Designing a nanobody against an XRE-family regulator

The target is a putative transcriptional regulator of the XRE family from Desulfovibrionaceae, and the sequence used here may be just one domain of it. The site is mostly helical, with a cluster of arginines and lysines beside a patch that offers aromatic and aliphatic side chains.

Target sequence: MNDLQTAFGDHLRFLRKAKNMTQEKLAEKSGLSVQYLGDVERGKANPTIAILEKIGSALEVSLVELFDIEDFQAHSDDLRQFVQEYVIRADSESIRRLYGIIRIISS

The starting binder is a nanobody (VHH) of 120 residues: EVQLVESGGGLVQAGGSLRLSCAASGFTSSNYGTYWYRQAPGKEREWVAAIFSGGLIYYADSVKGRFTISRDNSKNTVYLQMNSLKPEDTAVYYCNVEEFLGDYGDEDYWGQGTQVTVSS

This is the structural model for those sequences.
């Protein structure tokens, strides 16, 4: 699971790519620099509501659609793979926390 | 640099199934998005499905419930399972990867495409 800025960035990329837009074109239509728009999509910027309205207008989507992020549509095999890779790479403290959570939800 | 190889296309009758594969190599970042696009003769290329390294998945309305995108990280391969195929799904299907490189901007890679033909 991504943090909010990363998840929003991915969602924004999806919306842009779904409309066959380059970062350059979206930046132009939004009145933003290409570098700044790229930083938003990479999860490195925290845009204001005013900037989000410009982006939404350029994409022809509402602010509601800009934040309609659905991460639960992943196929179960992808979710299993994600959990497996987390377990492989996690340190001992993270594993202990995960174990505790699993005990709670499986009791 | 990222290289992409699509496979799994072919001829199938309406109602049938195909699974497309996009095998990728050469990533320099763990942060990327993988997209499937398709292009029918005489039409603009259209987006079909997306899966991001962070786990988000999206589908075009025209394929929701019929197509499933998934990823096998051990093989660096993204799959598109296409069920209940219709003649209007006939197109060249392209794999596209956008690698998120941070301060260097983003890199955009395309495969050569694989033909899917659905006969009535």

Residues are numbered sequentially along each chain, without an antibody numbering scheme. Every structure and outcome here is computed, so the verdicts reflect predicted interface scores and no measured affinity. Each round alters the template, meaning the best design so far, and is compared with it.

In the starting model, the binder's CDR2 loop and framework Trp47 gather around target Phe14. Side chains from CDR1, CDR3 and the framework meet target Lys17, and acidic CDR3 residues also reach target Arg13, Arg16, Arg42 and Lys44.

Round 1 makes the change Y58H in CDR2, where Tyr58 hydrogen-bonds to target His11 and rests against both His11 and Phe14. The variant scores below the template. It cannot be placed on the target with confidence, so there are no new contacts to read. The shorter histidine may be unable to combine the tyrosine's packing and hydrogen bonding.

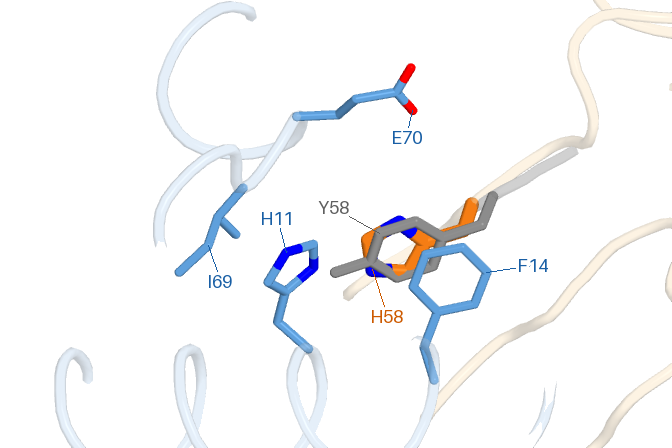
Y58H with target His11, Phe14, Ile69 and Glu70, showing the old side chain in gray, the new one in orange and target residues in blue. Dashes in these pictures mark polar contacts in a single prediction; a bond that most other predictions lack is treated as absent in the text.

Round 2 tries Y35F in CDR1, removing the hydroxyl from a ring that lies against target Lys17. This design scores above the template and takes its place. Phe35 keeps the same contact, which suggests that the ring is what matters. Lysine has a long hydrocarbon stem, and a hydroxyl with no target partner may be a burden beside it.

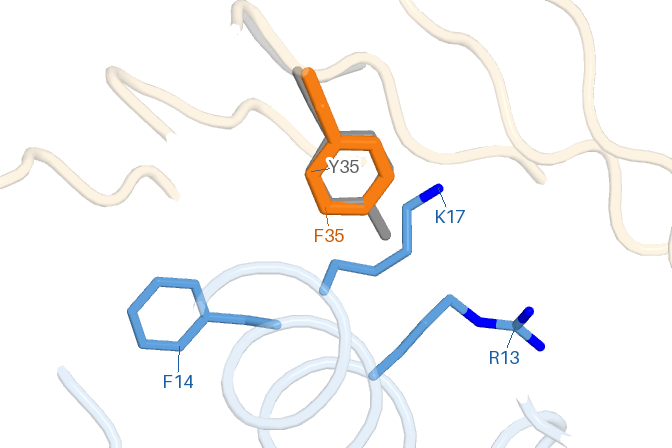
Y35F with target Arg13, Phe14 and Lys17.

Round 3 applies the same chemistry in CDR2 with Y58F, at the tyrosine that touches target Phe14 and hydrogen-bonds to His11. The result scores below the template, and no reliable pose emerges. Phenylalanine cannot make that hydrogen bond, a likely reason why one substitution fares so differently at two positions.

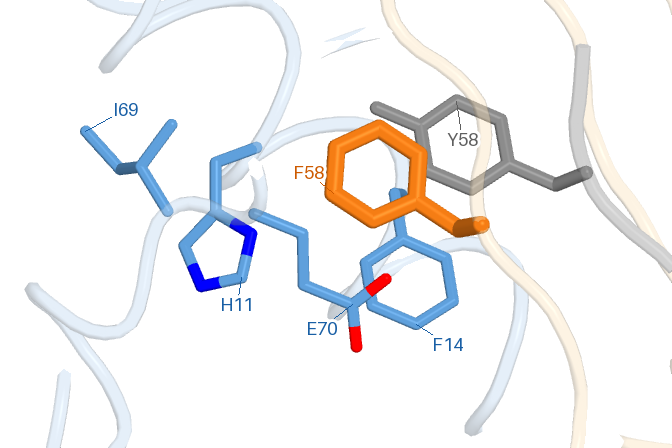
Y58F with target His11, Phe14, Ile69 and Glu70.

In round 4 the change is E98Q in CDR3, where Glu98 forms salt bridges with target Arg13, Arg16 and Lys17. It scores below the template. Gln98 still hydrogen-bonds to both arginines, but it is neutral and no longer touches the lysine. Since the two side chains are similar in shape, charge is probably what this basic cluster favors.

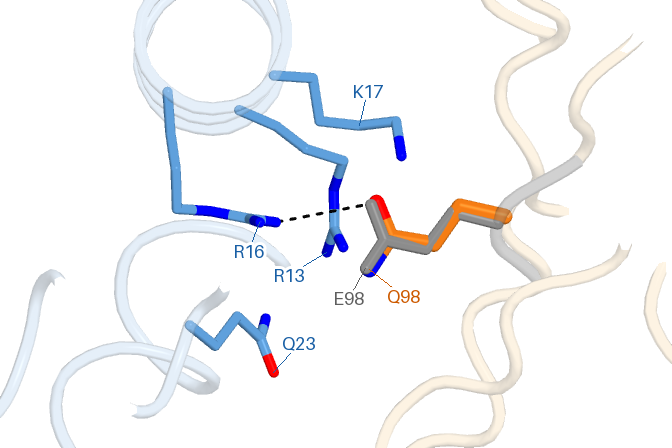
E98Q among target Arg13, Arg16, Lys17 and Gln23.

Round 5 tests D108H, replacing a CDR3 aspartate that pairs with target Lys17. The variant comes in below the template. His108 finds no lasting contact with the target, and a mostly neutral ring is presumably a poor substitute for a carboxylate next to lysine.

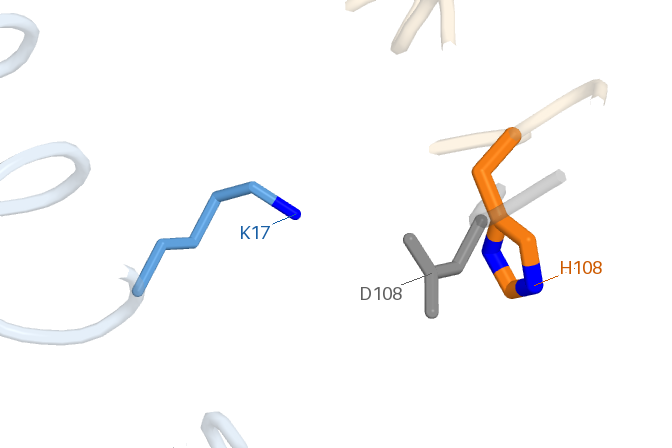
D108H with target Lys17.

Round 6 introduces L56E in CDR2, where the leucine sits against target Ala7 and Ile69. The design scores below the template. Its placement is uncertain, so any reason is tentative, but glutamate brings a charge to a nonpolar contact and may also be repelled by the target's nearby Glu70 and Asp71.

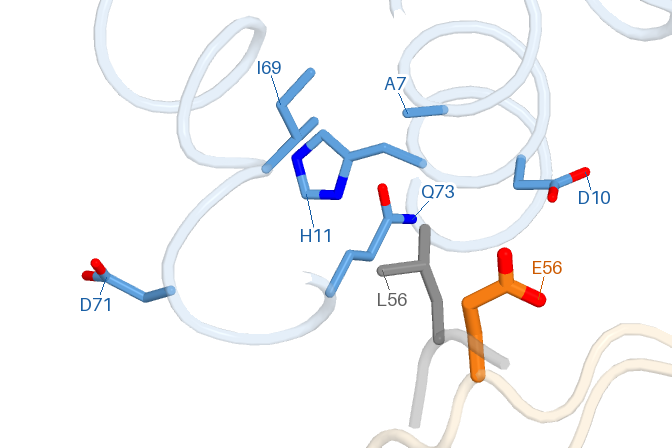
L56E with target Ala7, Asp10, Ile69 and Asp71.

Round 7 makes D103Y in CDR3, at an aspartate that only grazes target Lys44 in the current template. The two designs score about level, and the template stays. Tyr103 just brushes target Gln35, while binder Glu98 now lies near the like-charged target Glu41. Neither residue at 103 engages the target much, which may explain the indifference.

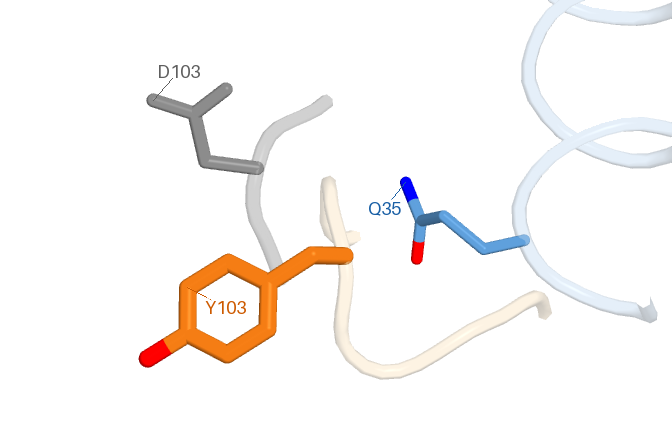
D103Y with target Gln35, the old binder overlaid on the new pose.

Round 8 tries Y58W, enlarging the CDR2 ring that contacts target His11 and Phe14. It scores below the template. Trp58 spreads over target Asp10, His11, Phe14 and Glu70 but makes no hydrogen bond to His11, and binder Asp106 loses its salt bridge to target Arg42. Broader packing apparently does not repay the lost polar contacts.

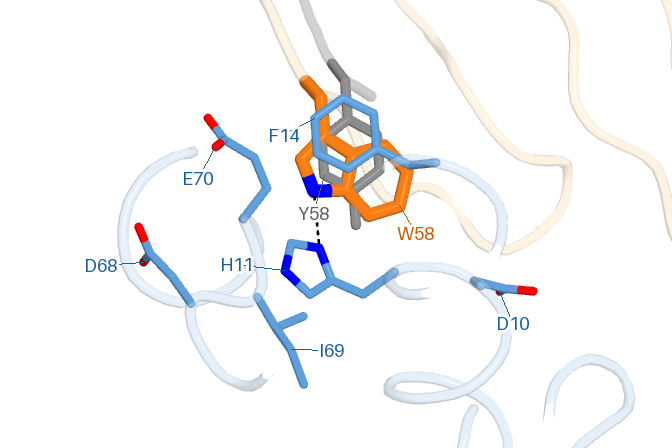
Y58W with target Asp10, His11, Phe14 and Glu70.

Round 9 combines F100W and G105P in CDR3. Phe100 leans on target Arg13 and Arg42, and Gly105 makes only glancing contact with that same Arg42. The pair scores above the template, and both changes are carried forward. Trp100 lies against target Arg42, and Pro105 meets target Glu24. Binder Phe35 and Tyr104 gain contacts with target Phe14 and Gln35, respectively. Binder Asp106 loses its hydrogen bond to target Gln23, and binder Glu98 replaces it as the acid close to target Glu41. A larger ring may suit the arginine, and proline may stiffen the loop, but neither change can be credited alone.

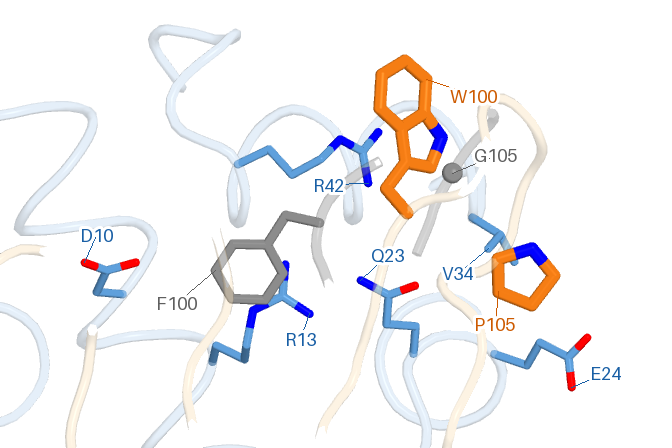
F100W and G105P with target Arg13, Gln23, Glu24 and Arg42.

Round 10 pairs F52H with Y58Q in CDR2. Phe52 covers target Asp10, Arg13 and Phe14, while Tyr58 holds target His11 and Phe14. This design scores far below the template. His52 hydrogen-bonds to the backbone of target Asp10, Gln58 hydrogen-bonds to target His11, and both still touch Phe14. Among other shifts, binder Leu56 leaves target Ala7, and binder Asp108 loses its salt bridge to target Lys17. The blame cannot be divided, but hydrogen bonds seem insufficient here without the original rings.

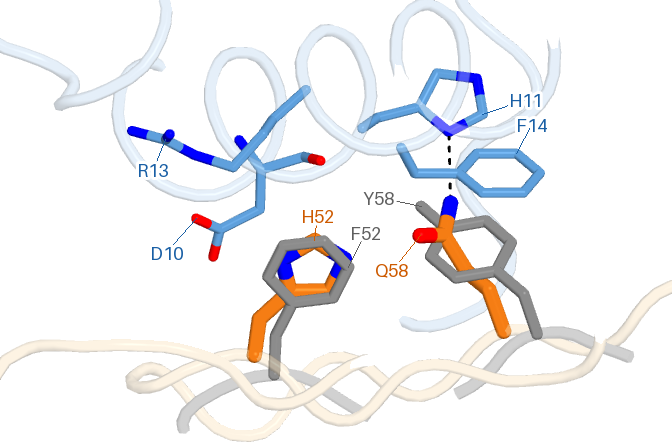
F52H and Y58Q with target Asp10, His11, Arg13 and Phe14.

Round 11 makes the single change F52S, removing the ring that covers target Asp10, Arg13 and Phe14. The variant scores below the template. Ser52 hydrogen-bonds to Asp10 but reaches neither of the others, and binder Leu56 loses target Ile69. Binder Phe35 and Tyr37 gain packing against target Arg13 and Lys17, which apparently does not make up for the missing bulk.

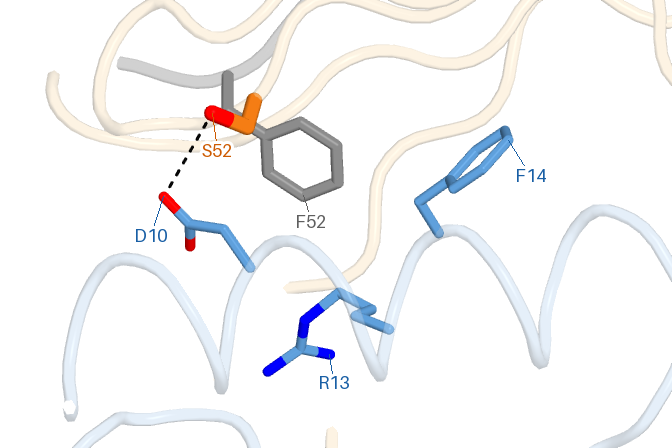
F52S with target Asp10, Arg13 and Phe14.

In round 12, G54Q adds a side chain to a CDR2 glycine that skims target Asn2 and Asp10. The score is essentially unchanged, so the template is kept. Gln54 rests on target Thr6, a contact at the rim of the site that seems to add little.

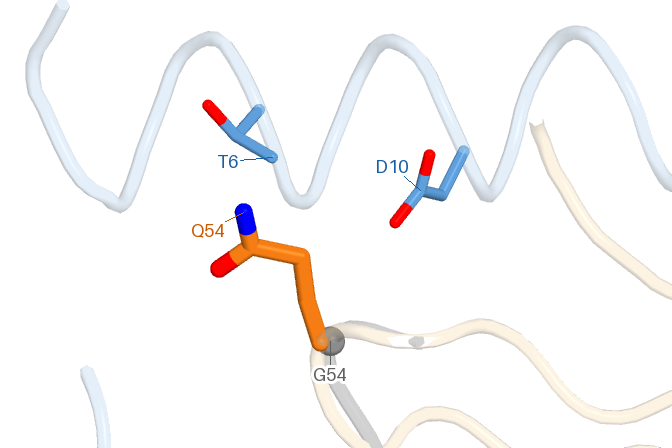
G54Q with target Thr6 and Asp10.

Round 13 tests Y32D in CDR1, where the tyrosine has no consistent contact with the target. The design scores above the template and replaces it. Asp32 forms salt bridges with target Arg13 and Arg42, which probably outweigh its closeness to target Asp10. CDR3 also adjusts: Glu98 gains a backbone hydrogen bond to target Arg42, and Tyr104 touches target Val34 and hydrogen-bonds to the backbone of target Gly38. Binder Phe35 gives up its contact with target Phe14.

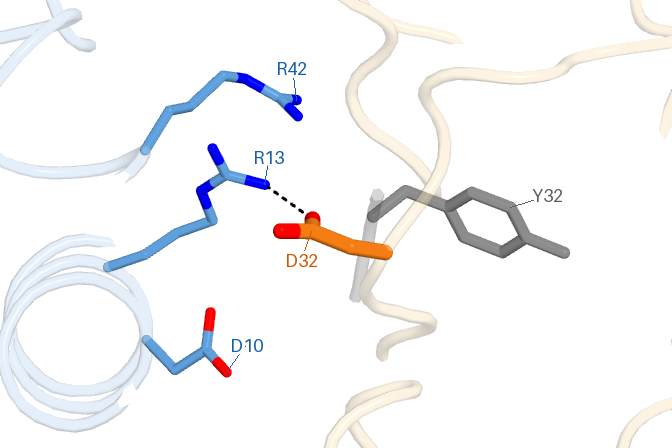
Y32D with target Asp10, Arg13 and Arg42.

Round 14 makes N96Y at the base of CDR3, where the asparagine hydrogen-bonds to target Lys17. The score falls far below the template's, and the model gives no dependable pose. One plausible reading is that tyrosine is too bulky for a spot where several binder side chains already surround the lysine.

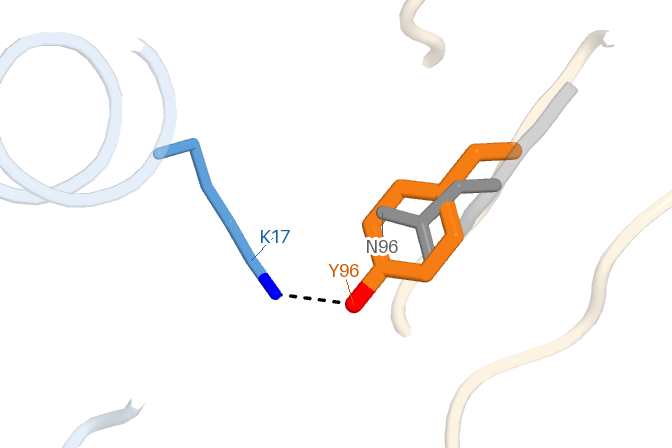
N96Y with target Lys17.

Round 15 tries D106I in CDR3. Asp106 forms a salt bridge with target Arg42, hydrogen-bonds to target Gln23 through both side chain and backbone, and sits near target Glu41. The variant scores far below the template. Ile106 merely rests against Gln23. Binder Glu98 also loses its backbone bond to target Arg42, and binder Tyr104 loses its packing on target Val34 and its bond to Gly38. The aspartate's polar contacts may therefore help position the whole loop.

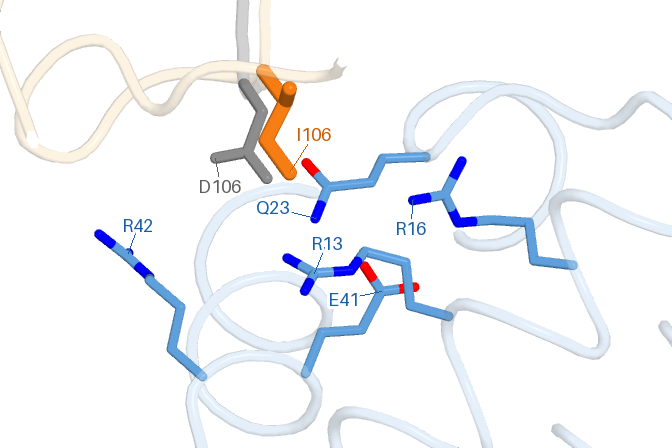
D106I with target Arg13, Gln23, Glu41 and Arg42.

Round 16 combines D32Y in CDR1 with G55H in CDR2. Asp32 bridges target Arg13 and Arg42, whereas Gly55 has no stable target contact. Together they score below the template. Tyr32 lies against both arginines without pairing with their charges, His55 finds no steady partner, and the CDR3 contacts gained in round 13 disappear. That round makes the loss of the aspartate the likely cause, although His55 may contribute.

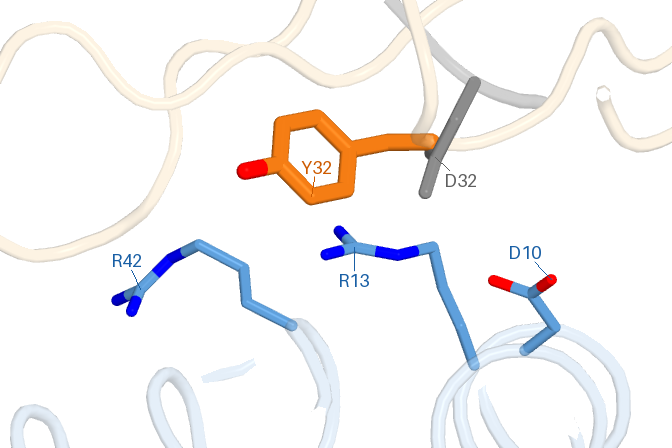
D32Y with target Asp10, Arg13 and Arg42.

Round 17 makes D106G, deleting the CDR3 side chain that engages target Gln23 and Arg42. The design lands far below the template. Gly106 retains only the backbone hydrogen bond to Gln23, and the pose shifts. Some new packing appears, but binder Glu98 loses its backbone bond to target Arg42, and binder Tyr104 loses its bond to target Gly38 and its contact with Asp39. With both isoleucine and glycine faring poorly, the missing carboxylate is a likelier explanation than size.

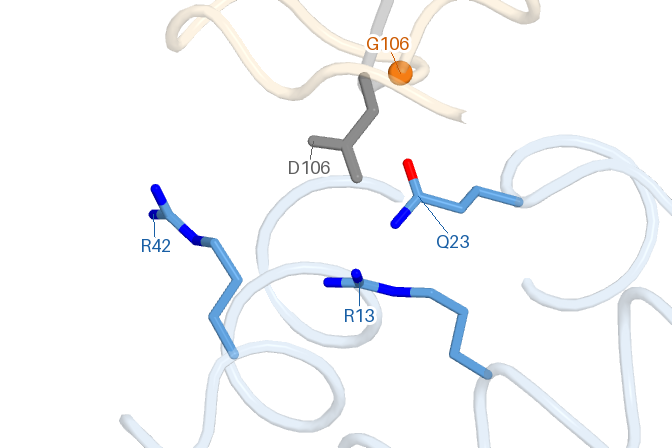
D106G with target Arg13, Gln23 and Arg42.

Round 18 introduces G33A in CDR1, at a glycine with no persistent target contact. It scores above the template and is kept. Ala33 only just reaches target Arg13, binder Trp100 gains contact with target Lys44, and binder Phe52 no longer touches Arg13. These contacts do not clearly explain the gain, though alanine may steady the backbone next to binder Asp32.

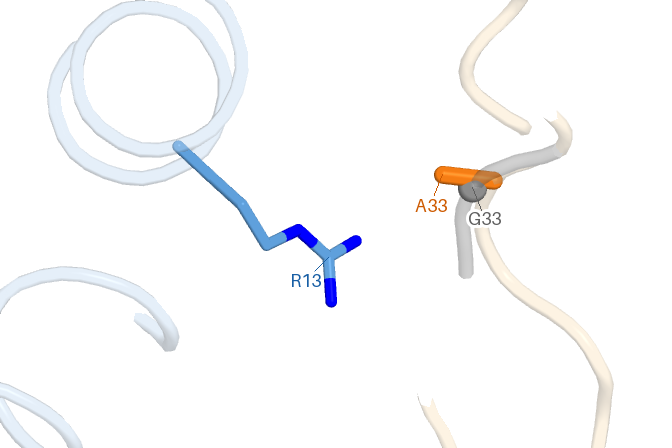
G33A with target Arg13.

The best design overall is the one from round 18. It carries Y32D, G33A, Y35F, F100W and G105P, scores far above the starting nanobody, and has a confidently predicted interface.

Final sequence: EVQLVESGGGLVQAGGSLRLSCAASGFTSSNDATFWYRQAPGKEREWVAAIFSGGLIYYADSVKGRFTISRDNSKNTVYLQMNSLKPEDTAVYYCNVEEWLGDYPDEDYWGQGTQVTVSS

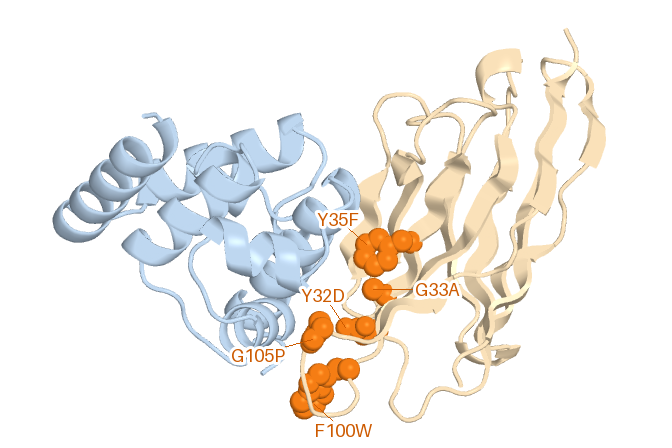
The whole final complex, with the target in pale blue, the binder in pale orange and the side chains that differ from the start as orange spheres.

Against this target, the predictions favor acidic side chains facing the basic cluster. Binder Asp32 and Asp106 pair with target Arg13 and Arg42, binder Glu98 with target Arg16 and Lys17, and binder Asp108 with that same lysine. Asp106, which also hydrogen-bonds to target Gln23, is especially sensitive to replacement. Around target Lys17, the favored arrangement includes a plain phenyl ring at binder position 35, a compact asparagine at 96, and framework Tyr37 bonded to the target backbone.

On the patch around target Phe14, the models favor aromatic and nonpolar residues: binder Phe52 and Leu56 alongside the untested Trp47, and tyrosine at 58, where it supplies both a ring and a hydrogen bond to target His11. In CDR3, Trp100 and Pro105 are favored as a pair, with Tyr104 lying along the target helix from Val34 to Arg42. In CDR1, alanine is preferred to glycine at 33.

The predictions argue against neutralizing the salt-bridging acids, adding bulk at binder position 96, putting an acid at 56, or trading the CDR2 rings for smaller polar groups. The changes tried at the peripheral binder positions 54 and 103 make little difference, so a new contact alone is no reason to expect tighter binding.